The target was the DUF493 domain-containing protein from Deferribacterales.

Target sequence: MEYPARFTYKMMGDDTESFRDSVNAVFVMKEVLETQERKSSSGKYVSISVTVDVEDYRELRSIYEMISQIEGLKYHL

Starting nanobody, numbered sequentially: QVQLQESGGGLVQPGGSLRLSCIASGRSIMTNFYGWFRQVPGKERTFVSGIITELQHWYYVNSVKGRFTISRDRAKNTVYLQMNSLKPEDTAVYYCAAFGNRQVSFYWGQGTQVTVSS

Predicted structure:
């Protein structure tokens, strides 16, 4: 991947305000270009996509590491 | 649990400098991100500067770029904010914040007042 790169992080977790707040906290230092939400068919989960420009691989990786620590996260892509 | 204690605030004239410190303590400090936020009465806290602890990535809001410098002393578990060329609009309570200890939100310090006035 060539940098800087526009990248979309996709996260699925509990459909709660706490999960949404945690997603927002991960990206507090970035200018968010786009956010999308989609509820699961069961209605228990939400998929949140956040698009940002990442400057290099180290930044991309460290944002993933922060995402992995979100309570209520089921998986990310 | 992480505990954060800020220090170094005070009264300074425009064009002056201050250095804020944030000492992190607690059981098993496992933080991915330290940041500084500031709050003017009646407004929400806003991001000022941050650092990702595993990598040397430094982040600044545009209004402080070139004037403020964030740094970390790993041995002392301390994060610094060097504030140069201070302006009246930098007047605020400055809070240290930490993320990454399996909590979904920031841990906050109690704040330190910075006042820039002639």
């Amino acid at each position: 991947m060539e940098y800087p790169a526009r990248f979309t992080y996709k996260m699925m977790g509990d459909d709660t305000e706490s999960f949404r707040d945690s997603v927002n906290a991960v990206f507090v230092m970035k200018e968010v270009l786009e956010t999308q939400e989609r509820k699961s068919s069961s209605g228990k989960y939400v998929s949140i996509s956040v698009t940002v420009d990442v400057e290099d691989y180290r930044e991309l990786r460290s944002i993933y590491e922060m995402i992995s620590q979100i309570e209520g996260l089921k998986y990310h892509l | 649990q992480v505990q954060l204690q800020e220090s170094g605030g005070g009264l300074v004239q425009p064009g002056g400098s201050l250095r804020l410190s944030c000492i992190a303590s607690g059981r098993s400090i496992m933080t991915n991100f330290y940041g500084w936020f500031r709050q003017v009465p009646g407004k929400e806290r806003t991001f000022v500067s941050g650092i990702i602890t595993e990598l040397q990535h430094w982040y600044y809001v545009n209004s402080v770029k070139g004037r403020f410098t964030i740094s970390r002393d790993r041995a002392k578990n301390t994060v610094y904010l060097q504030m140069n060329s201070l302006k009246p609009e930098d007047t605020a309570v400055y809070y240290c914040a930490a993320f990454g200890n399996r909590q979904v939100s920031f841990y906050w310090g109690q704040g330190t007042q910075v006042t820039v006035s002639s």

All structures and binding outcomes here are predictions from modelled interfaces, not measurements.

## Variant 1

With Asn32→Leu/Ile52→Asp, predicted affinity fell far below that of the starting nanobody, the first incumbent. Asn32 in CDR1 had rested against the target's Met66, and Ile52 in CDR2 against its Ser62. The variant could not be placed reliably. Burying a charged aspartate may have been costly, but neither edit was isolated.

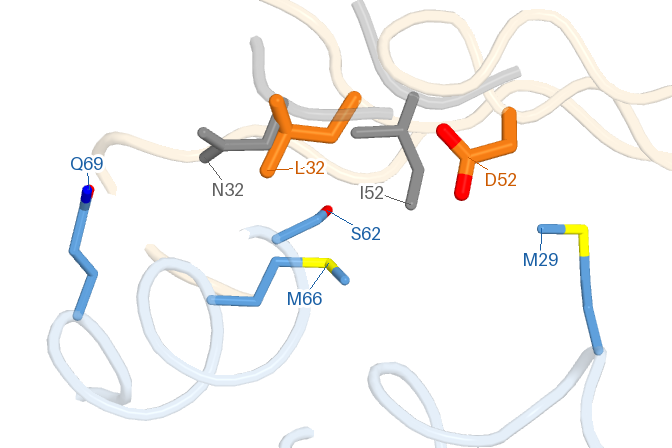
Asn32→Leu/Ile52→Asp near the target's Met29, Ser62, Met66 and Gln69, with old side chains gray, new ones orange and target residues blue. The close-ups each come from a single predicted structure, whose polar contacts are dashed; only those that persist from model to model count as bonds in the text.

## Variant 2

Asn32→Leu/Gly100→Asn/Asn101→Met/Val104→Ile brought a steep fall in predicted affinity. In CDR3, Gly100 and Asn101 had only grazed the target's Gln69, and Val104 had no stable partner. All three became larger, perhaps crowding the loop, but no dependable complex emerged to show this or to separate their effects from that of Leu32.

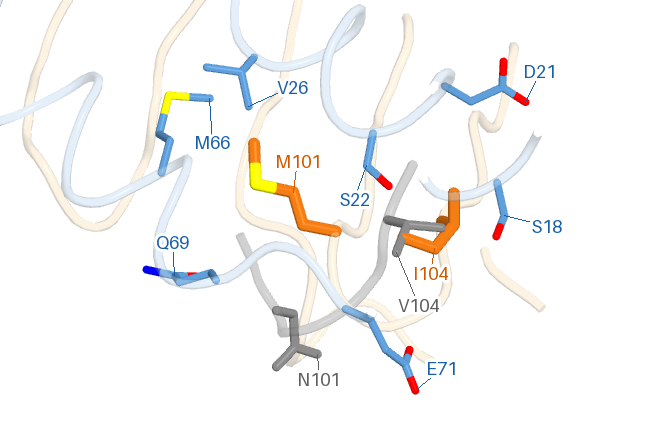
Val104→Ile and Asn101→Met, with the target's Ser18, Ser22, Gln69 and Glu71.

## Variant 3

Predicted affinity fell sharply with Tyr34→Val/Ile52→Asp/His57→Ile/Arg102→Gly. His57 in CDR2 had hydrogen-bonded to the target's Asp56 and lain against its Arg58 and Glu59, whereas the binder's Tyr34 and Arg102 made little or no contact. The new binding geometry was uncertain. Asp52, shared with variant 1, was a plausible but unproven cause.

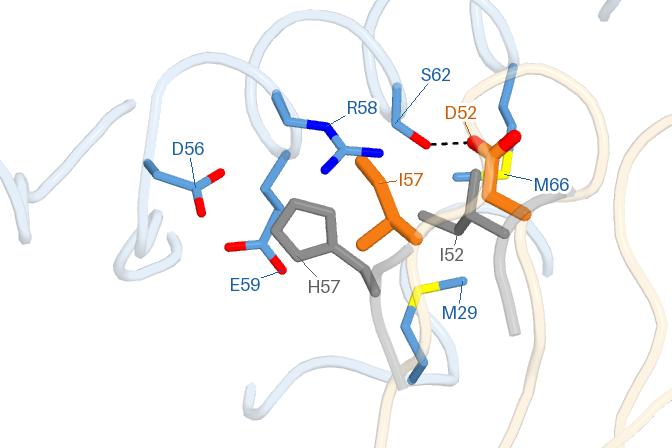
His57→Ile and Ile52→Asp, with the target's Asp56, Arg58, Glu59 and Ser62.

## Variant 4

The single CDR2 edit Glu54→Ile made predicted affinity fall a long way. Glu54 had sat near the target's Glu65, so removing its negative charge might have been expected to relieve repulsion. Instead, the model found no convincing arrangement, and the contacts did not explain the loss.

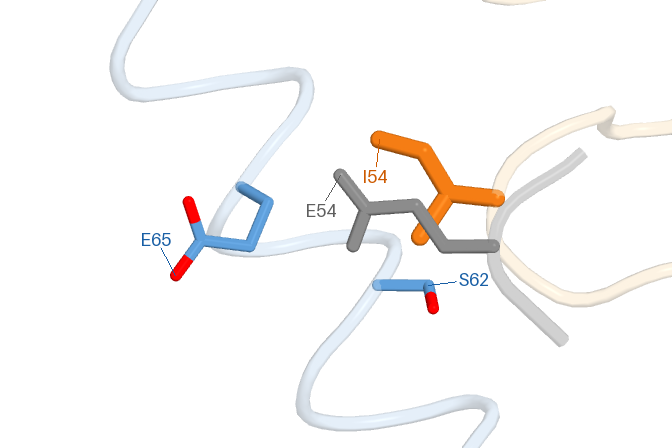
Glu54→Ile beside the target's Ser62 and Glu65.

## Variant 5

For His57→Lys/Gly100→His, the fall in predicted affinity was large. Lysine could in principle pair with the target's Asp56 or Glu59, both contacted by His57, but the target's positive Arg58 was also close. In CDR3, histidine added a ring where glycine had skimmed the target's Gln69. Without a trustworthy complex, neither edit could be singled out.

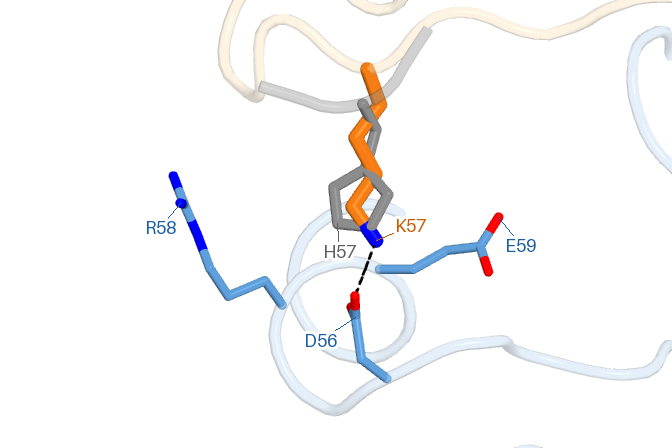
His57→Lys near the target's Asp56, Arg58 and Glu59.

## Variant 6

Leu55→Glu/His57→Trp/Arg102→Glu/Gln103→Asn sent predicted affinity far below the incumbent's. Leu55 and Gln103 had no lasting contacts, and Arg102 had brushed the target's Gln69 and Glu71. Reversing that charge near a glutamate may have hurt, as may the bulky tryptophan in place of His57, but the variant's placement was too uncertain to tell.

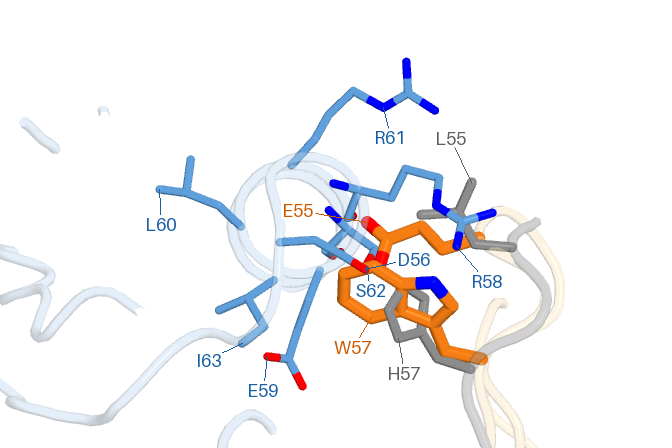
His57→Trp and Leu55→Glu, laid onto the incumbent's pose near the target's Asp56, Arg58, Glu59 and Arg61.

## Variant 7

Predicted affinity fell steeply on making Phe33→Thr in CDR1, and no reliable complex was found. The phenylalanine had spanned the target's Val28, Met29 and Met66. A small, polar threonine probably could not cover this hydrophobic patch, which suggested that the ring was an anchor.

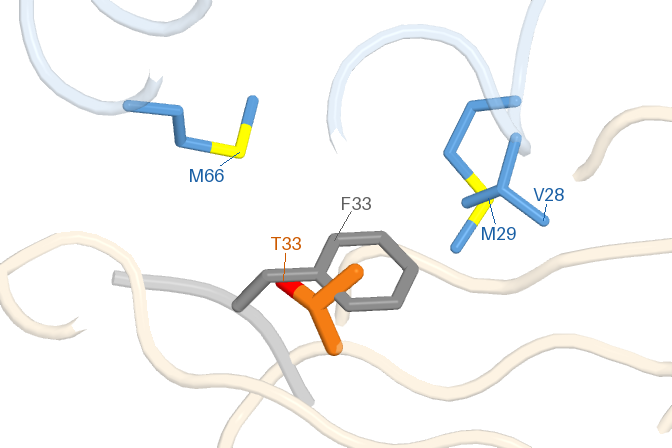
Phe33→Thr with the target's Val28, Met29 and Met66.

## Variant 8

With Leu55→Gln/Trp58→Thr, predicted affinity rose, and this variant became the incumbent. Neither CDR2 residue had been in steady contact before. Gln55 now lay against the target's Arg58, while the binder's Thr58 stayed clear and its Asn32 lost contact with the target's Met66. The gain could have come from the new contact or from an indirect effect of removing the tryptophan.

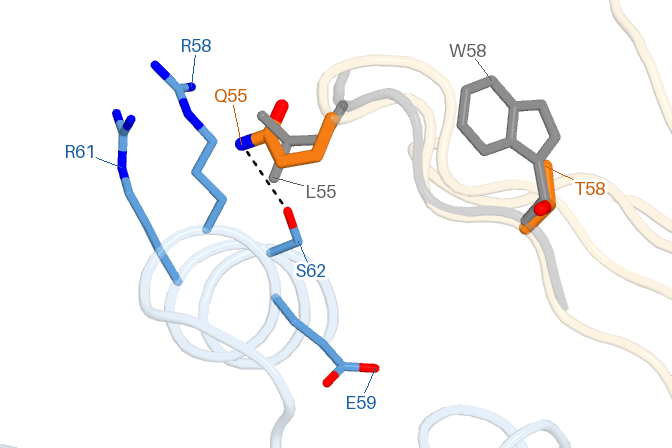
Leu55→Gln/Trp58→Thr near the target's Arg58, Glu59, Arg61 and Ser62.

## Variant 9

Asn32→Gly/Phe106→Tyr led to a large fall in predicted affinity. In the incumbent, Asn32 hydrogen-bonded to the target's Glu65, and Phe106 in CDR3 covered its Ala25 and Val28. Glycine removed the bonding side chain, and tyrosine brought a hydroxyl to a nonpolar surface. Either might have mattered, but the variant had no credible binding mode to inspect.

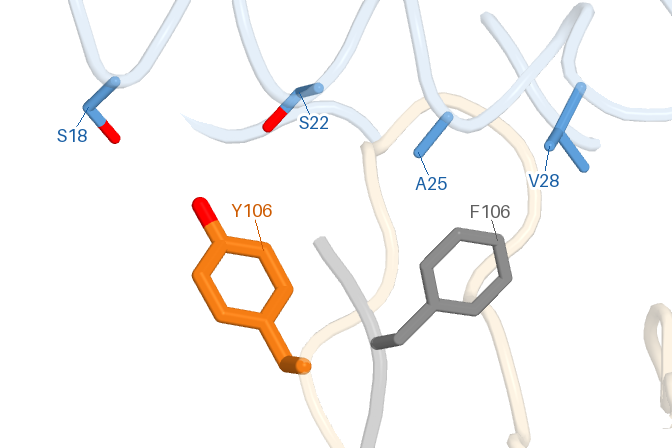
Phe106→Tyr, laid onto the incumbent's pose near the target's Ser22, Ala25 and Val28.

## Variant 10

Predicted affinity fell heavily with Tyr59→Ile/Phe106→Glu. Tyr59 in CDR2 had leaned on the target's Met29 and Lys30 and hydrogen-bonded to its Glu59, a bond that isoleucine's side chain cannot make. Glu106 put a charge where a ring had met the target's Ala25 and Val28. Both edits looked chemically costly, though the new contacts remained unresolved.

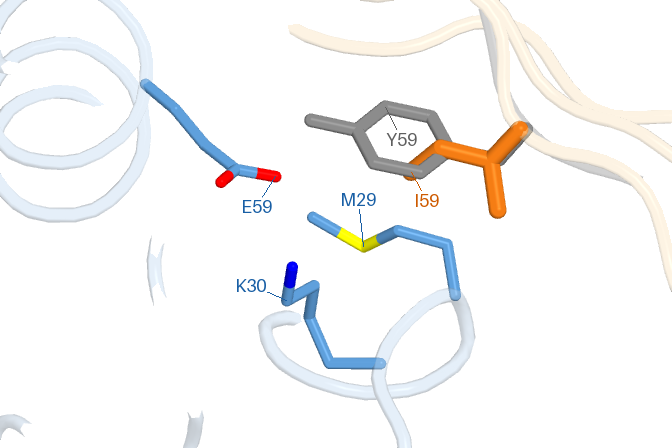
Tyr59→Ile, laid onto the incumbent's pose with the target's Met29, Lys30 and Glu59.

## Variant 11

Gln103→Lys left predicted affinity essentially unchanged, so the incumbent stayed. The CDR3 glutamine had no regular partner, whereas the lysine touched the target's Glu71 and formed a backbone hydrogen bond with it. Contacts at the rim compete with water, which may be why these added no clear benefit.

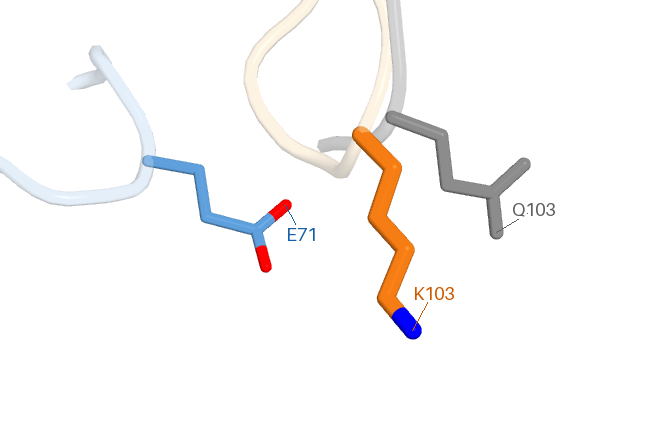
Gln103→Lys beside the target's Glu71.

## Variant 12

His57→Ile on its own made predicted affinity rise, and the edit was kept. Isoleucine gave up the hydrogen bond to the target's Asp56 but still lay against its Arg58 and Glu59, and the binder's Gln55 gained a backbone hydrogen bond with that arginine. The carbon stems of these charged residues seemingly suited a nonpolar partner. The same edit's presence in variant 3 had therefore been a poor guide to its value.

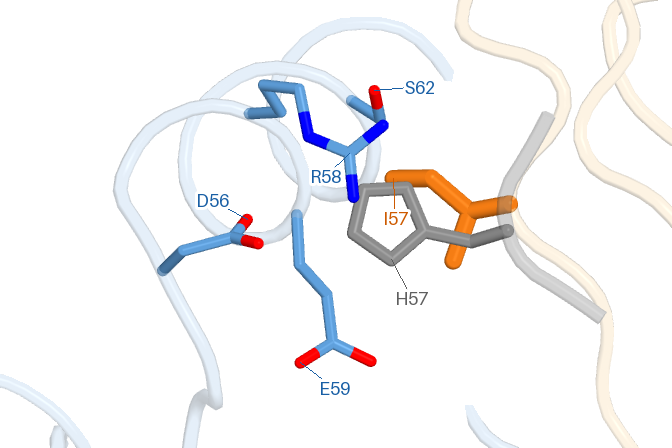
His57→Ile with the target's Asp56, Arg58, Glu59 and Ser62.

## Variant 13

Predicted affinity rose with Gln55→Ala, giving a new incumbent. The backbone hydrogen bond to the target's Arg58 disappeared, and alanine only brushed that residue and Ser62. Elsewhere, the binder's Asn32 returned to the target's Met66, Arg102 made a backbone hydrogen bond with the target's Gln69, and Glu54 drew near the target's Glu65. The smaller side chain may have let the nanobody settle better overall.

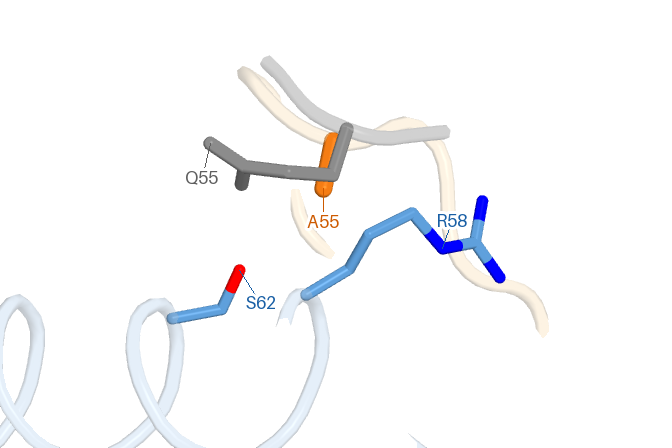
Gln55→Ala near the target's Arg58 and Ser62.

## Variant 14

Asn32→Leu/Gly100→Ser/Val104→Pro/Phe106→Leu produced a rise in predicted affinity, and all four edits were carried forward. Where Asn32 had met only the target's Met66, leucine also reached its Glu65 and Gln69. Pro104 formed a backbone hydrogen bond with the target's Ser22, which valine had merely grazed. Leu106 kept the contacts with the target's Ala25 and Val28, and Ser100 had no steady partner.

The binder's Asn101 also settled against the target's Gln69, while Arg102 lost its bond there and framework Phe47 left the target's Val28. Broader nonpolar coverage and a stiffer CDR3 were plausible contributors, but credit could not be divided. Leu32, also present in variants 1 and 2, was evidently tolerated in this setting.

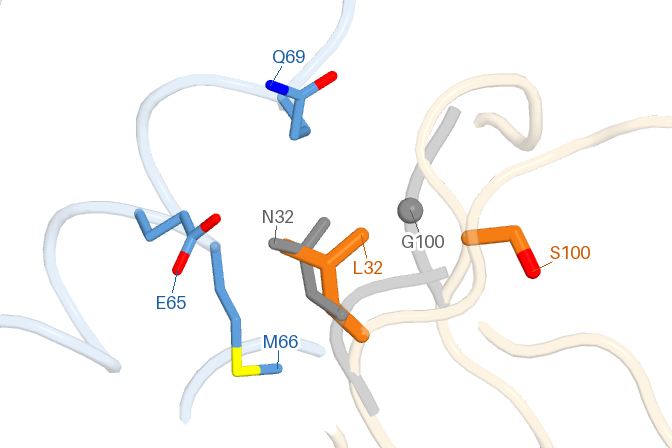
Asn32→Leu and Gly100→Ser near the target's Glu65, Met66 and Gln69.

## Variant 15

With Glu54→Ile/Phe99→Leu, predicted affinity fell. Ile54 removed the like-charge pairing with the target's Glu65 but hardly touched it. In CDR3, Leu99 still met the target's Ala25 and Val26 but lacked phenylalanine's reach to Met66. The binder's Phe33 also lost that methionine, and Leu32 lost the target's Glu65. Poorer coverage of Met66 was a reasonable explanation, although Ile54 had already been damaging alone in variant 4.

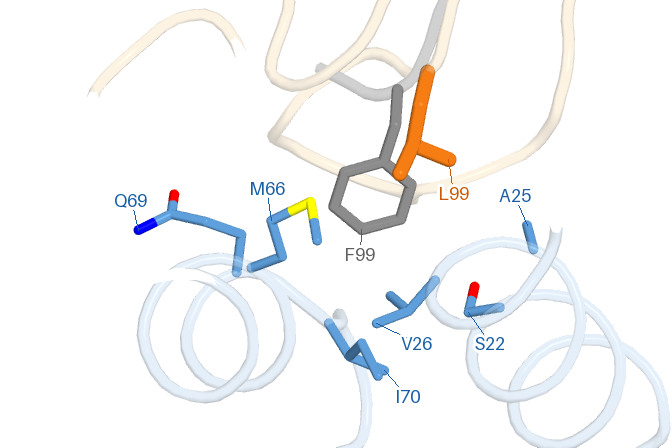
Phe99→Leu with the target's Ala25, Val26, Met66 and Ile70.

## Variant 16

A large fall in predicted affinity followed Ile57→Ser/Tyr59→Phe/Ser105→Gln/Leu106→Phe. Ser57 offered less surface to the target's Arg58 and Glu59, and Phe59 lacked the hydroxyl for bonding to that glutamate. Gln105 enlarged a residue lying against the target's Asp21, while Phe106 restored the original ring. The CDR2 edits were natural suspects, but no well-defined complex was obtained.

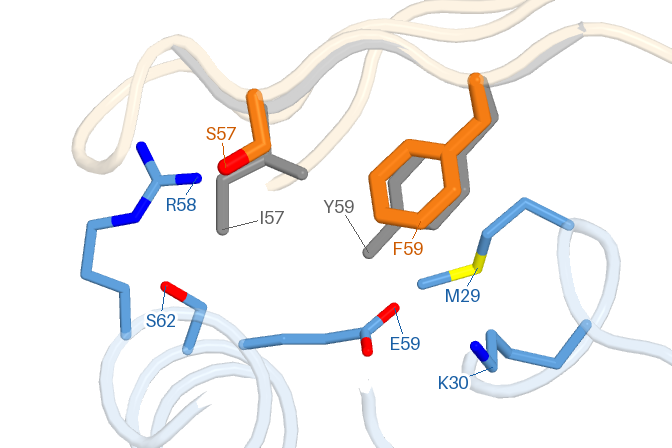
Tyr59→Phe and Ile57→Ser, laid onto the incumbent's pose with the target's Met29, Arg58 and Glu59.

## Variant 17

Predicted affinity held about level with Ile57→Leu/Ser105→Gly, and the incumbent was retained. Leucine preserved the contacts with the target's Arg58 and Glu59. Gly105 gave up the target's Asp21 and took over the backbone hydrogen bond to its Ser22 from Pro104, which now rested on the target's Ser18. The binder's Ile52 also reached the target's Met66. These exchanges apparently balanced out.

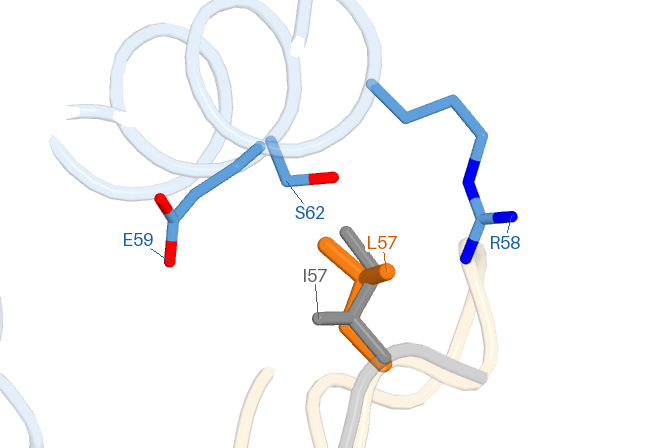
Ile57→Leu with the target's Arg58, Glu59 and Ser62.

## Variant 18

Ile57→Val caused predicted affinity to fall sharply. Valine, one carbon shorter, kept contact with the target's Arg58 but lost its Glu59. Histidine, isoleucine and leucine had all reached both, so spanning the pair seemed important, though one lost contact may not account for so large a fall.

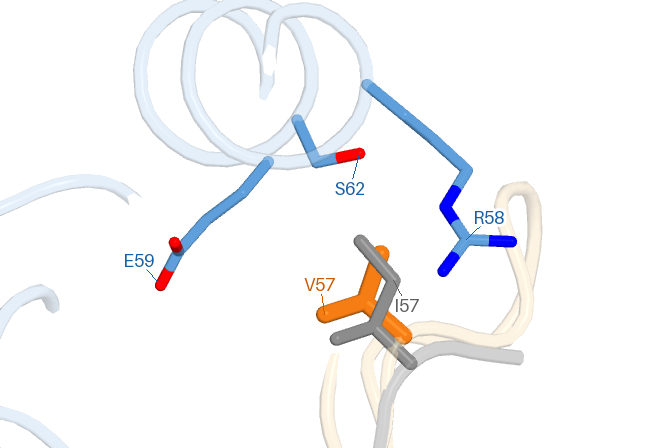
Ile57→Val with the target's Arg58, Glu59 and Ser62.

## What the predictions favored

The best design was variant 14, which had a confidently modelled interface and a predicted affinity far above that of the start. It carried Asn32→Leu/Leu55→Ala/His57→Ile/Trp58→Thr/Gly100→Ser/Val104→Pro/Phe106→Leu.

Final sequence: QVQLQESGGGLVQPGGSLRLSCIASGRSIMTLFYGWFRQVPGKERTFVSGIITEAQITYYVNSVKGRFTISRDRAKNTVYLQMNSLKPEDTAVYYCAAFSNRQPSLYWGQGTQVTVSS

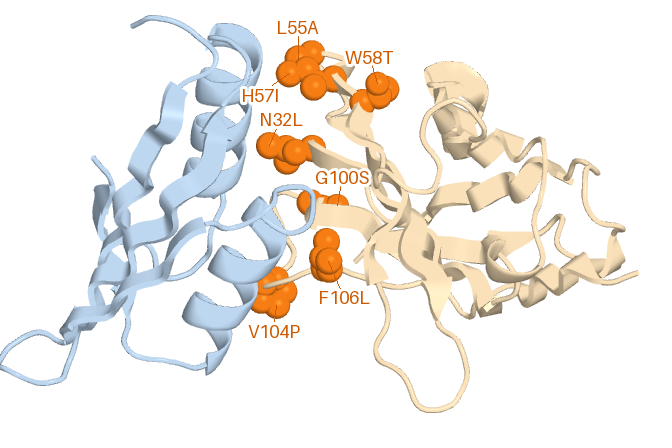
The whole final complex, with the target pale blue, the binder pale orange and side chains differing from the start as orange spheres.

The predictions favored broad nonpolar coverage of the target's Ala25, Val26, Val28, Met29 and Met66. The binder supplied this through aromatic rings at 33 and 99, leucines at 32 and 106, Ile52, and framework Phe37 and Phe47. Of these, only Phe33 was tested alone.

Beside that patch, the target's Arg58 and Glu59 were best served by a nonpolar side chain at binder position 57 long enough to reach both, such as isoleucine or probably leucine. The favored designs also kept Tyr59 for its hydrogen bond to the target's Glu59, and alanine did better than glutamine at binder position 55. Extra hydrogen bonds at the rim were no guarantee of improvement.

The predictions argued most directly against shrinking the binder's Phe33 to threonine or Ile57 to valine, and against swapping its Glu54 for isoleucine despite the nearby like charge. Acidic residues at binder positions 52 or 106, and loss of the Tyr59 hydroxyl, were also disfavored, though only in combination with other edits.